Edits to an antibody Fv designed against the exodeoxyribonuclease 7 small subunit

The target was the exodeoxyribonuclease 7 small subunit from Clostridiaceae.

Target sequence (residues cited without a chain label): MNLKLQSNDSFEVAIKKLEEIVMLLDEGKLTLDETLTLYEEGIRIYRYCNRKLDNAEQKISLMMNENKVPFDFAESDDFKGE

Starting Fv (VH and VL each numbered sequentially): VH: QVQLQESGAEVMKPGASVKISCKATGYTFTDDDTEWVKQRPGHGLEWIGEIYPEDGSTYYNEKFKGKATFTADTSSNTAYMQLSSLTSEDSAVYYCARGYMAYDYWGQGTTLTVSS VL: DIELTQSPATLSVTPGDSVSLSCRASQSVVNLLHWYQQKSHESPRLLIKYASTLESGIPSRFSGSGSGTDFTLSINSVETEDFGMYFCQQNFLGPQTFGGGTKLEIK

Predicted starting complex, target first:
């Protein structure tokens, strides 16, 4: 693995790269140029991961609507407790 | 015990294709990339690319695009590298390796000889 | 691609000597620089990861230092089993690359 985001990286691979970048930013004695380079790549990976999560959420919504399976649960979940 | 067991040595003719296997044991095969590395005598080590077995995503060194093709079989915990259109330049030892960033376990190497 | 230049190409020593091997990157790799040993007819073996972290099971006579572009692998009191090739490898931003290697041989 290297730290450059690839267009076909899975969410799990991209998260591993982001975690490594965050660790280097927190622990390393970085030059300004190194910090900026890592920060830029970190932001690209962060946005990529968010797009993947948004797409997964949308897919789940479509599957739930397509199945139209009713659930018996409190409409507002008023915290009535036990 | 983590182990990577590669397939045996191959002698091939120019223009043929070969498929090298790398069987993983002792770790969760789908959790880590499997790396492929070429070593020619006197030329050191060259990174060919990697496969992430969880979803089959691949990343190739540009130098090896069109030459190498990676696949993985998660039911047998085995990674494969196919080399196509073989030439004498493909004669080398080929390693598989695993590791997050550093490669802590390596296969024993597969020697490929391409001769006319 | 980030080029790694190792020097010297060959280092001839007597067992008991202490040695240093150099790896220089064409641009900063921060601390994403790893060291491997390869003995004759064997697979590479990881020695040092992240420039200075000793891999589990590696003798403490091995150590690594450096960051950015200049890295050093040091061996205190070379033993007979230490002779072989030594490679550095980086995996910062872009394709992984290896240095050309340093051969450590008996004088």
């Amino acid at each position: 693995m290297n730290l450059k985001l690839q267009s076909n990286d899975s969410f799990e691979v991209a998260i591993k790269k982001l975690e490594e970048i965050v660790m280097l930013l927190d622990e390393g004695k970085l030059t300004l140029d190194e910090t900026l380079t890592l920060y830029e790549e970190g932001i690209r990976i962060y946005r990529y991961c968010n797009r993947k999560l948004d797409n997964a959420e949308q897919k789940i919504s479509l599957m739930m609507n397509e199945n139209k399976v009713p659930f018996d649960f409190a409409e507002s979940d008023d915290f009535k407790g036990e | 015990q983590v182990q990577l067991q590669e397939s045996g040595a191959e002698v091939m003719k120019p223009g043929a294709s070969v498929k090298i296997s790398c069987k993983a044991t002792g770790y969760t095969f789908t959790d880590d990339d499997t790396e492929w590395v070429k070593q020619r005598p006197g030329h050191g080590l060259e990174w060919i690319g990697e496969i992430y077995p969880e979803d089959g995503s691949t990343y190739y060194n540009e130098k090896f695009k069109g030459k190498a093709t990676f696949t993985a079989d998660t039911s047998s915990n085995t990674a494969y590298m196919q080399l196509s259109s073989l030439t004498s330049e493909d004669s080398a030892v080929y390693y598989c390796a695993r590791g997050y960033m550093a490669y802590d376990y390596w296969g024993q190497g597969t020697t490929l000889t391409v001769s006319s | 691609d980030i080029e790694l230049t190792q020097s010297p190409a060959t280092l001839s020593v007597t067992p008991g000597d202490s040695v240093s091997l150099s790896c220089r990157a064409s641009q900063s790799v921060v601390n994403l620089l790893h060291w491997y040993q390869q003995k004759s007819h064997e697979s590479p073996r990881l020695l040092i990861k992240y420039a200075s972290t000793l891999e589990s099971g590696i003798p403490s006579r091995f150590s690594g230092s450096g960051s950015g572009t200049d890295f050093t692998l040091s061996i205190n009191s070379v033993e007979t089993e230490d002779f072989g090739m030594y490679f550095c490898q980086q995996n910062f931003l872009g394709p992984q690359t290896f240095g050309g290697g340093t051969k450590l041989e008996i004088k």

All structures and binding outcomes described here were computed by a prediction model, not measured.

Trial 1. The edits were VL N31S and Y50D. VL Asn31 had grazed Leu24, while VL Tyr50 lay against Glu20 and hydrogen-bonded to it. This variant was predicted to be a far weaker binder than the starting design, which remained the incumbent. No reliable pose emerged; the aspartate may have been repelled by Glu20.

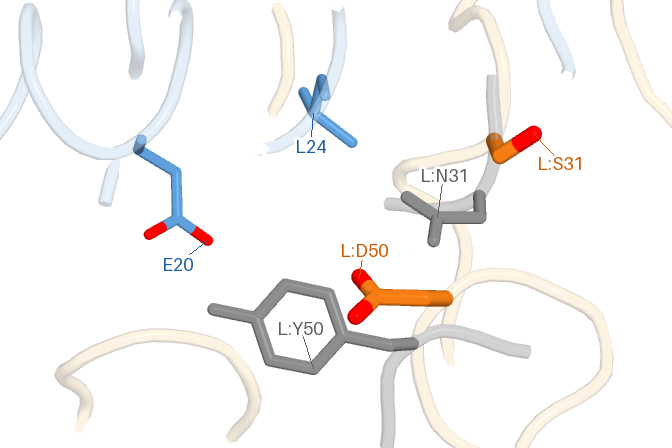
VL Y50D and N31S are shown with old side chains gray, new ones orange, and target Glu20 and Leu24 blue. Dashes in these pictures mark polar contacts in a single prediction; the discussion ignores those that don't recur across predictions.

Trial 2. VL L32S and G94S replaced a leucine resting on Leu3 and a glycine whose backbone hydrogen-bonded to Asn2. The edits reinforced the modelled interaction and were kept. VL Ser32 only brushed Leu3, and VL Ser94 brushed Asn2 and Gln6. Contacts with Glu34 and Leu38 were lost, but new hydrogen bonds, from VH Asp33 to the Met1 backbone and VH Tyr59 to Asp9, may have outweighed them.

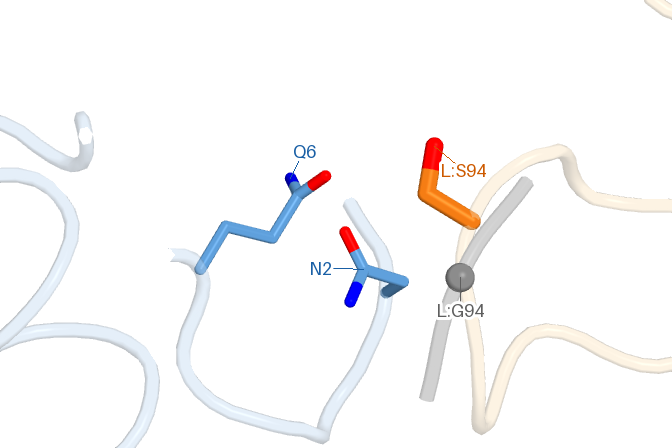
VL G94S is shown with target Asn2 and Gln6.

Trial 3. VH Y103F changed a tyrosine without lasting target contact, and VL S94G removed the serine beside Asn2 and Gln6. The Fv carrying both greatly underperformed the incumbent in predicted binding. Its placement was uncertain, and such light contacts did not explain the loss.

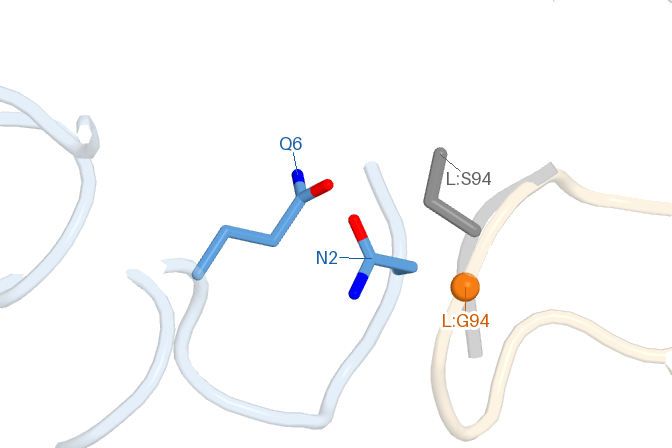
VL S94G is overlaid near target Asn2 and Gln6.

Trial 4. VH D33Y, S57Q and Y100H replaced an aspartate bonded to the Met1 backbone, a serine skimming Ser10 and Val13, and a tyrosine against Lys16. Computed binding came out weaker than for the incumbent. VH Tyr33 contacted Met1 and Val13, VH Gln57 hydrogen-bonded to Asn8 and Ser10, and VH His100 to Glu20. These gains perhaps failed to offset losing the aspartate's bond to Met1.

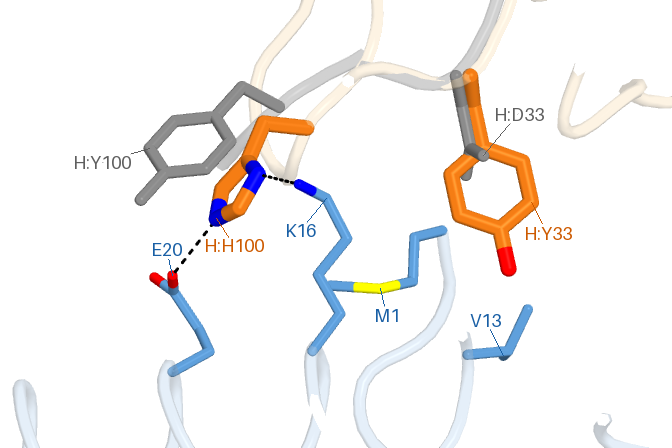
VH Y100H and D33Y appear with target Met1, Val13, Lys16 and Glu20.

Trial 5. The edits were VL S32Y and F92L. VL Ser32 had scarcely reached Leu3, whereas VL Phe92 lay against Leu3 and Lys4 and paired with their backbone. The variant was a much weaker predicted binder, with no dependable pose. The tyrosine may have crowded Leu3, or the leucine may have supported the pairing less well than a ring.

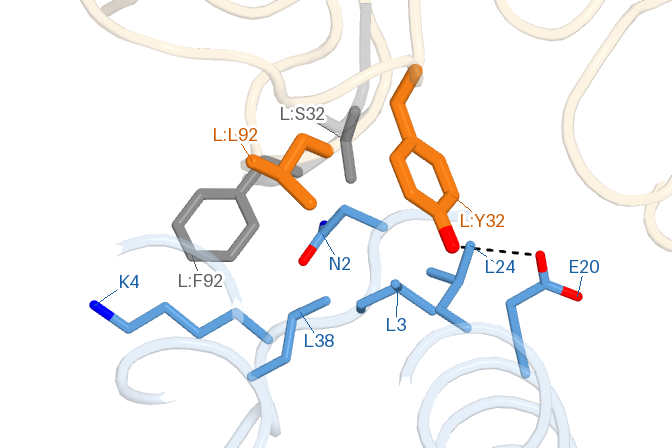
VL F92L and S32Y appear with target Leu3, Lys4 and their surroundings.

Trial 6. VH S57L altered the serine near Ser10 and Val13, and VL L93P the leucine against Lys4. The edits severely undermined the modelled interaction, leaving the pose unresolved. Proline restricts the backbone and might have distorted the VL CDR3 loop where it paired with the target.

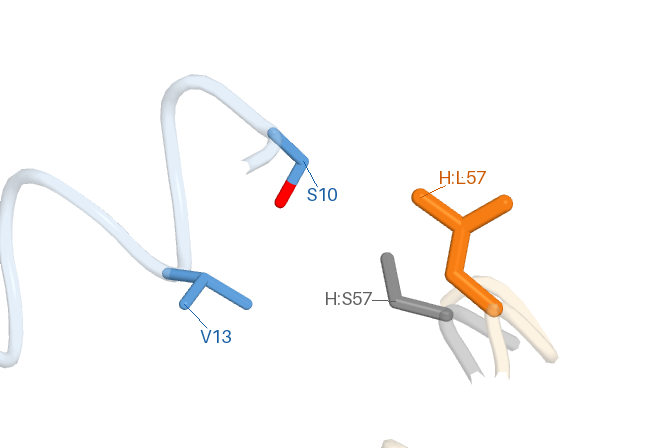
VH S57L is overlaid near target Ser10 and Val13.

Trial 7. VH D33N and Y52F accompanied VL Q96D. VH Asp33 had bonded to Met1, VH Tyr52 had covered Glu12, Val13 and Lys16, and VL Gln96 had grazed Met1 and Asn2. This Fv fell far short of the incumbent in predicted binding. VH Phe52 and VL Asp96 preserved their predecessors' contacts, but VH Asn33 touched Met1 without the hydrogen bond, a plausible contributor to the decline.

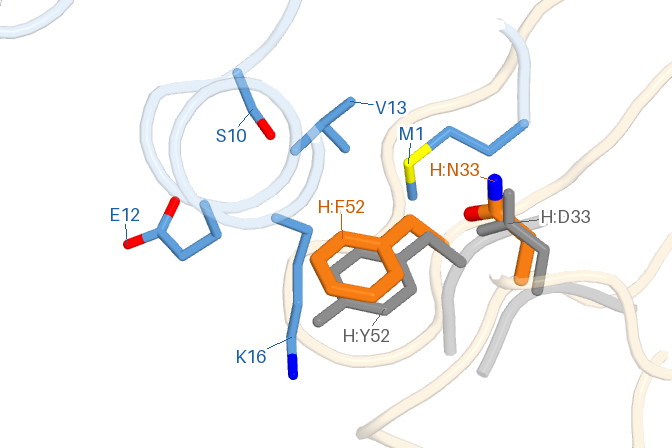
VH Y52F and D33N appear with target Met1, Glu12, Val13 and Lys16.

Trial 8. VH Y52T removed the ring over Glu12, Val13 and Lys16, while VL Y50K and L93E replaced residues against Leu24 and Lys4, respectively. Computed binding came out far weaker. VL Lys50 formed a salt bridge with Glu20, as did VL Glu93 with Lys4, but VH Thr52 hardly reached Val13 and VH Asp33 released Met1. The charge pairs apparently could not compensate.

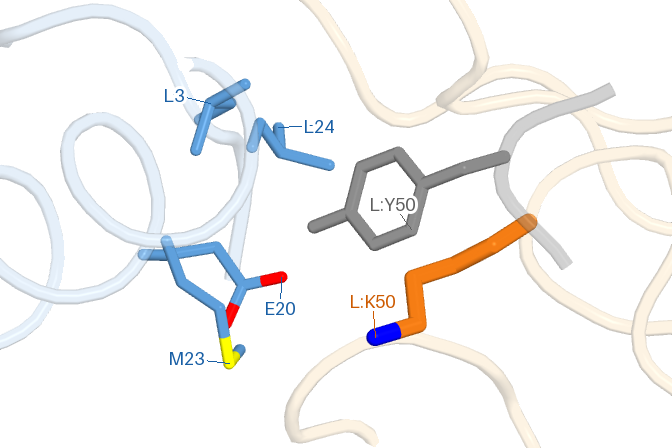
VL Y50K is shown with target Leu3, Glu20, Met23 and Leu24.

Trial 9. VH Y59W, VH Y100D and VL Y50R replaced three tyrosines. The first had touched Gln6 and hydrogen-bonded to Asp9, the second had contacted Lys16, and the third Leu24. The variant was predicted to be a far poorer binder and could not be placed reliably. Losing the hydroxyl bond to Asp9 and two aromatic surfaces may have contributed.

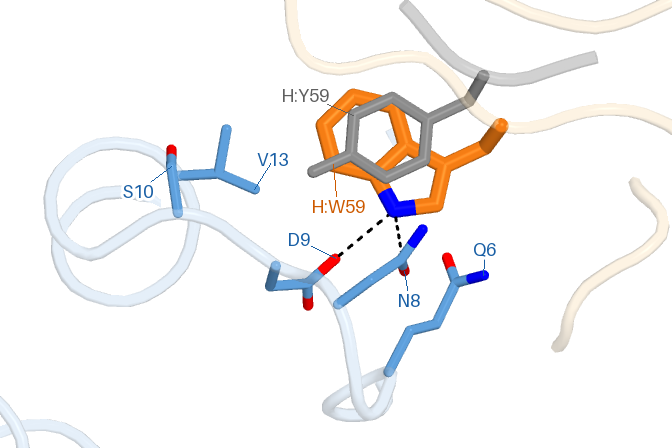
VH Y59W is shown with target Gln6, Asn8, Asp9, Ser10 and Val13.

Trial 10. The edits were VL S32L, N91Q and F92Y. The serine had brushed Leu3, the asparagine had bonded to the Met1 and Leu3 backbone, and the phenylalanine had paired with Leu3 and Lys4. Together the edits strengthened the modelled interaction and were carried forward. The backbone bonds persisted, VL Leu32 settled against Leu3, and VH Glu54 gained a salt bridge to Lys16. Either new contact could have helped.

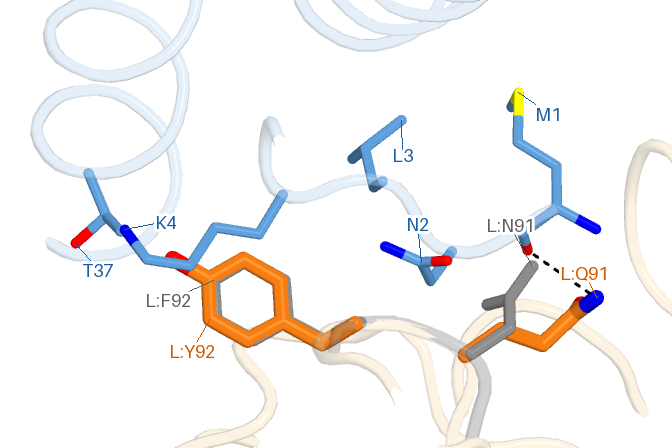
VL F92Y and N91Q appear with target Met1 through Lys4 and Thr37.

Trial 11. VH Y100F and VL L93R changed a tyrosine that touched Met1 and Lys16, hydrogen-bonding to the latter's backbone, and a leucine against Lys4. This Fv greatly underperformed the incumbent in predicted binding, and no trustworthy pose was found. Phenylalanine lacks the hydroxyl that presumably made the bond, and arginine may have repelled Lys4.

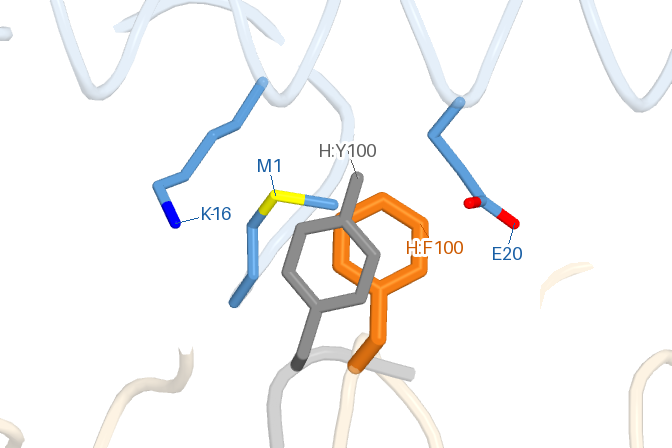
VH Y100F is overlaid near target Met1, Lys16 and Glu20.

Trial 12. VH S57N replaced the serine skimming Ser10 and Val13, and VL L93F the leucine against Lys4. Computed binding came out stronger, and the variant became the incumbent. VH Asn57 hydrogen-bonded to Ser10, and VL Phe93 lay on Lys4 while its neighbours gained contacts with Asn2 and Leu3. The amide's longer reach and a snugger VL loop were both plausible causes.

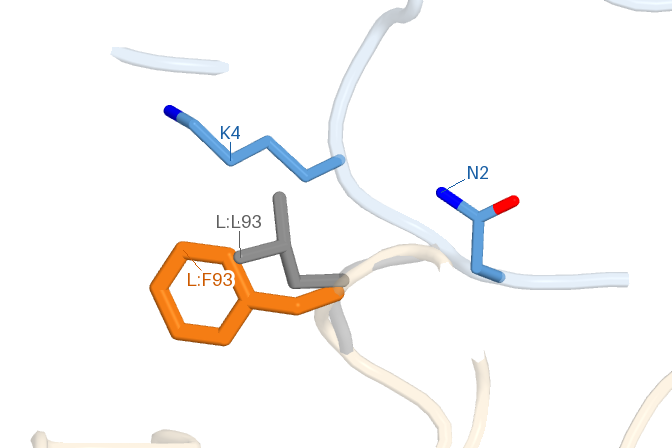
VL L93F is shown with target Asn2 and Lys4.

Trial 13. VH Y100G and M101I altered the tyrosine engaging Met1 and Lys16 and a methionine against Met1 and Glu20. The variant was a stronger predicted binder and was retained. VH Ile101 kept the methionine's contacts, and VH Gly100 took over a backbone bond to Met1 from VH Gly99. Removing the ring may have let Lys16 make its new contacts with VH Tyr52 and the VH Asp31 backbone.

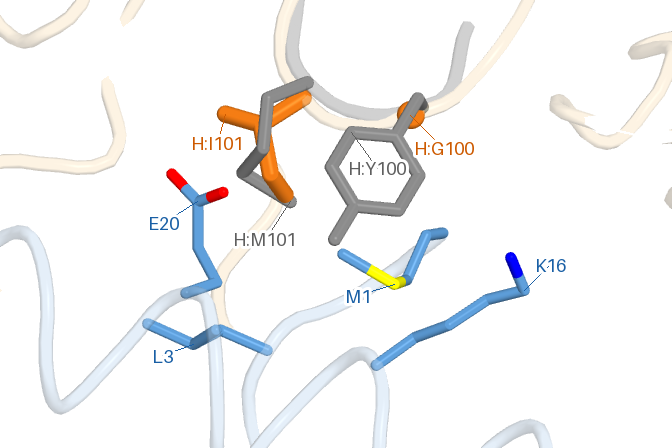
VH M101I and Y100G appear with target Met1, Leu3, Lys16 and Glu20.

Trial 14. VL Y92A and F93R replaced two aromatic residues against Lys4, the first also paired with the Leu3 and Lys4 backbone. The edits sharply weakened the modelled interaction and left the pose in doubt. Lost packing and a positive charge beside Lys4 were likely reasons.

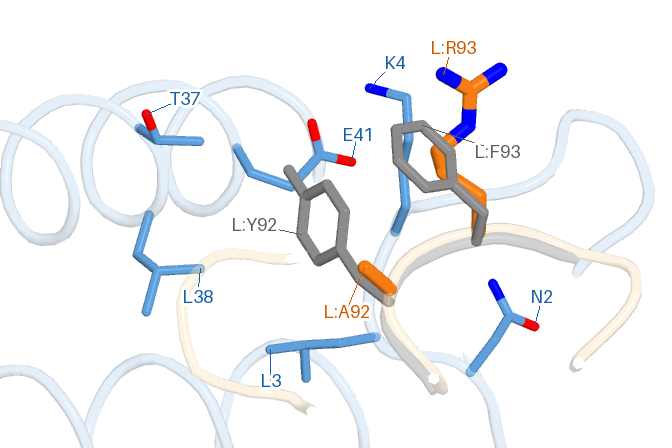
VL Y92A and F93R are overlaid near target Leu3, Lys4 and their surroundings.

Trial 15. VH Y52W enlarged the ring on Val13 and Lys16, and VH D55G removed a negative charge close to Glu12. The Fv roughly matched the incumbent in predicted binding and was not adopted. VH Trp52 additionally reached Met1, while VH Gly55 made no persistent contact. Any benefit from added packing or relieved repulsion was apparently small or offset.

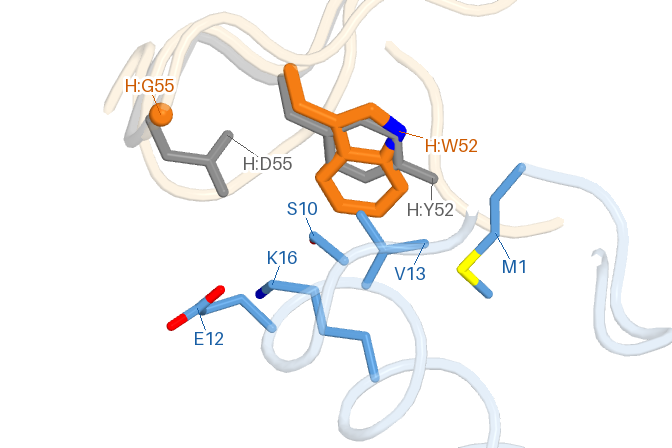
VH Y52W and D55G appear with target Met1, Glu12, Val13 and Lys16.

Trial 16. VH N57Q accompanied VL V30E and S94P. The asparagine had bonded to Ser10, the valine had nestled against Glu34, Thr37 and Leu38, and the serine had touched Asn2 and bonded to Gln6. Computed binding came out far weaker, without a reliable pose. Glutamate may have been repelled by Glu34, and proline could not supply the serine's hydroxyl.

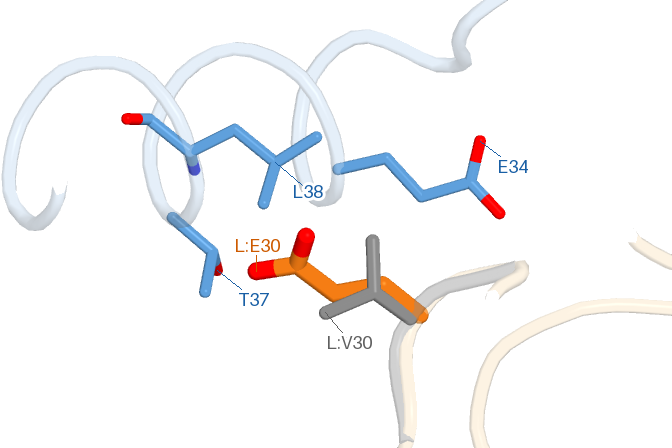
VL V30E is overlaid near target Glu34, Thr37 and Leu38.

Trial 17. VH G100H and VL S94G changed the glycine bonded to Met1 and the serine engaging Asn2 and Gln6. The variant was predicted to be a much weaker binder. VH His100 kept the backbone bond and contacted Met1 and Lys16, but VL Gly94 made only a backbone bond to Asn2. VH Tyr59 left Asn8 and Val13 while bonding to Asp9. Losing the serine, as in trial 3, may have mattered, although that edit was never isolated.

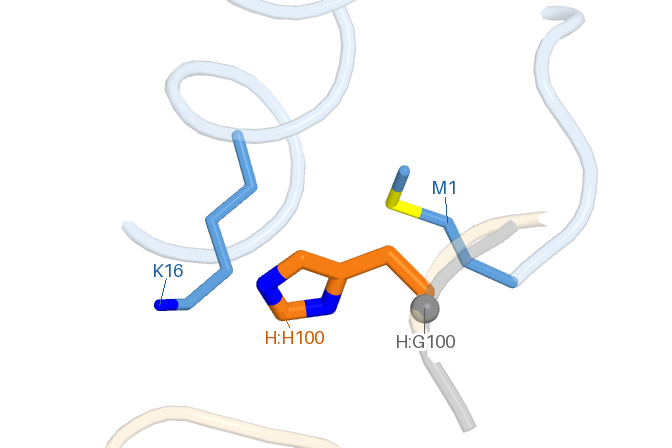
VH G100H is shown with target Met1 and Lys16.

The best design came from trial 13 and was predicted to bind far better than the starting Fv, with a confidently modelled interface. It carried VH S57N, Y100G and M101I, and VL N91Q, F92Y, L93F and G94S.

Final sequence: VH: QVQLQESGAEVMKPGASVKISCKATGYTFTDDDTEWVKQRPGHGLEWIGEIYPEDGNTYYNEKFKGKATFTADTSSNTAYMQLSSLTSEDSAVYYCARGGIAYDYWGQGTTLTVSS VL: DIELTQSPATLSVTPGDSVSLSCRASQSVVNLLHWYQQKSHESPRLLIKYASTLESGIPSRFSGSGSGTDFTLSINSVETEDFGMYFCQQQYFSPQTFGGGTKLEIK

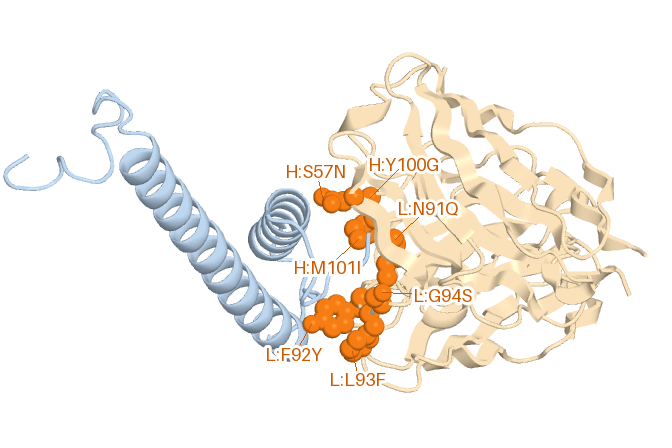
The final complex is shown with the target pale blue, the Fv pale orange, and side chains differing from the start as orange spheres.

The predictions favored a binder that gripped the target's N-terminal loop, although grouped edits left individual contributions uncertain. Acidic VH Asp33, Glu35 and Glu50 hydrogen-bonded to the Met1 backbone, joined by VH Gly100 and the amide of VL Gln91. Leu3 and Lys4 were best served by leucine at VL 32, backbone pairing at VL 91 and 92, and aromatic rings at VL 92 and 93. Small polar side chains, VL Ser94 and VH Asn57, suited Gln6 and Ser10. The target's helices were met by aromatic residues at VH 52, VH 59 and VL 50, and aliphatic ones at VH 101 and VL 30. The predictions disfavored variants with charges at VL 30, 50 or 93, proline in VL CDR3, a small residue at VH 52, or replacement of VH Asp33 or VL Ser94, even where new salt bridges or hydrogen bonds formed.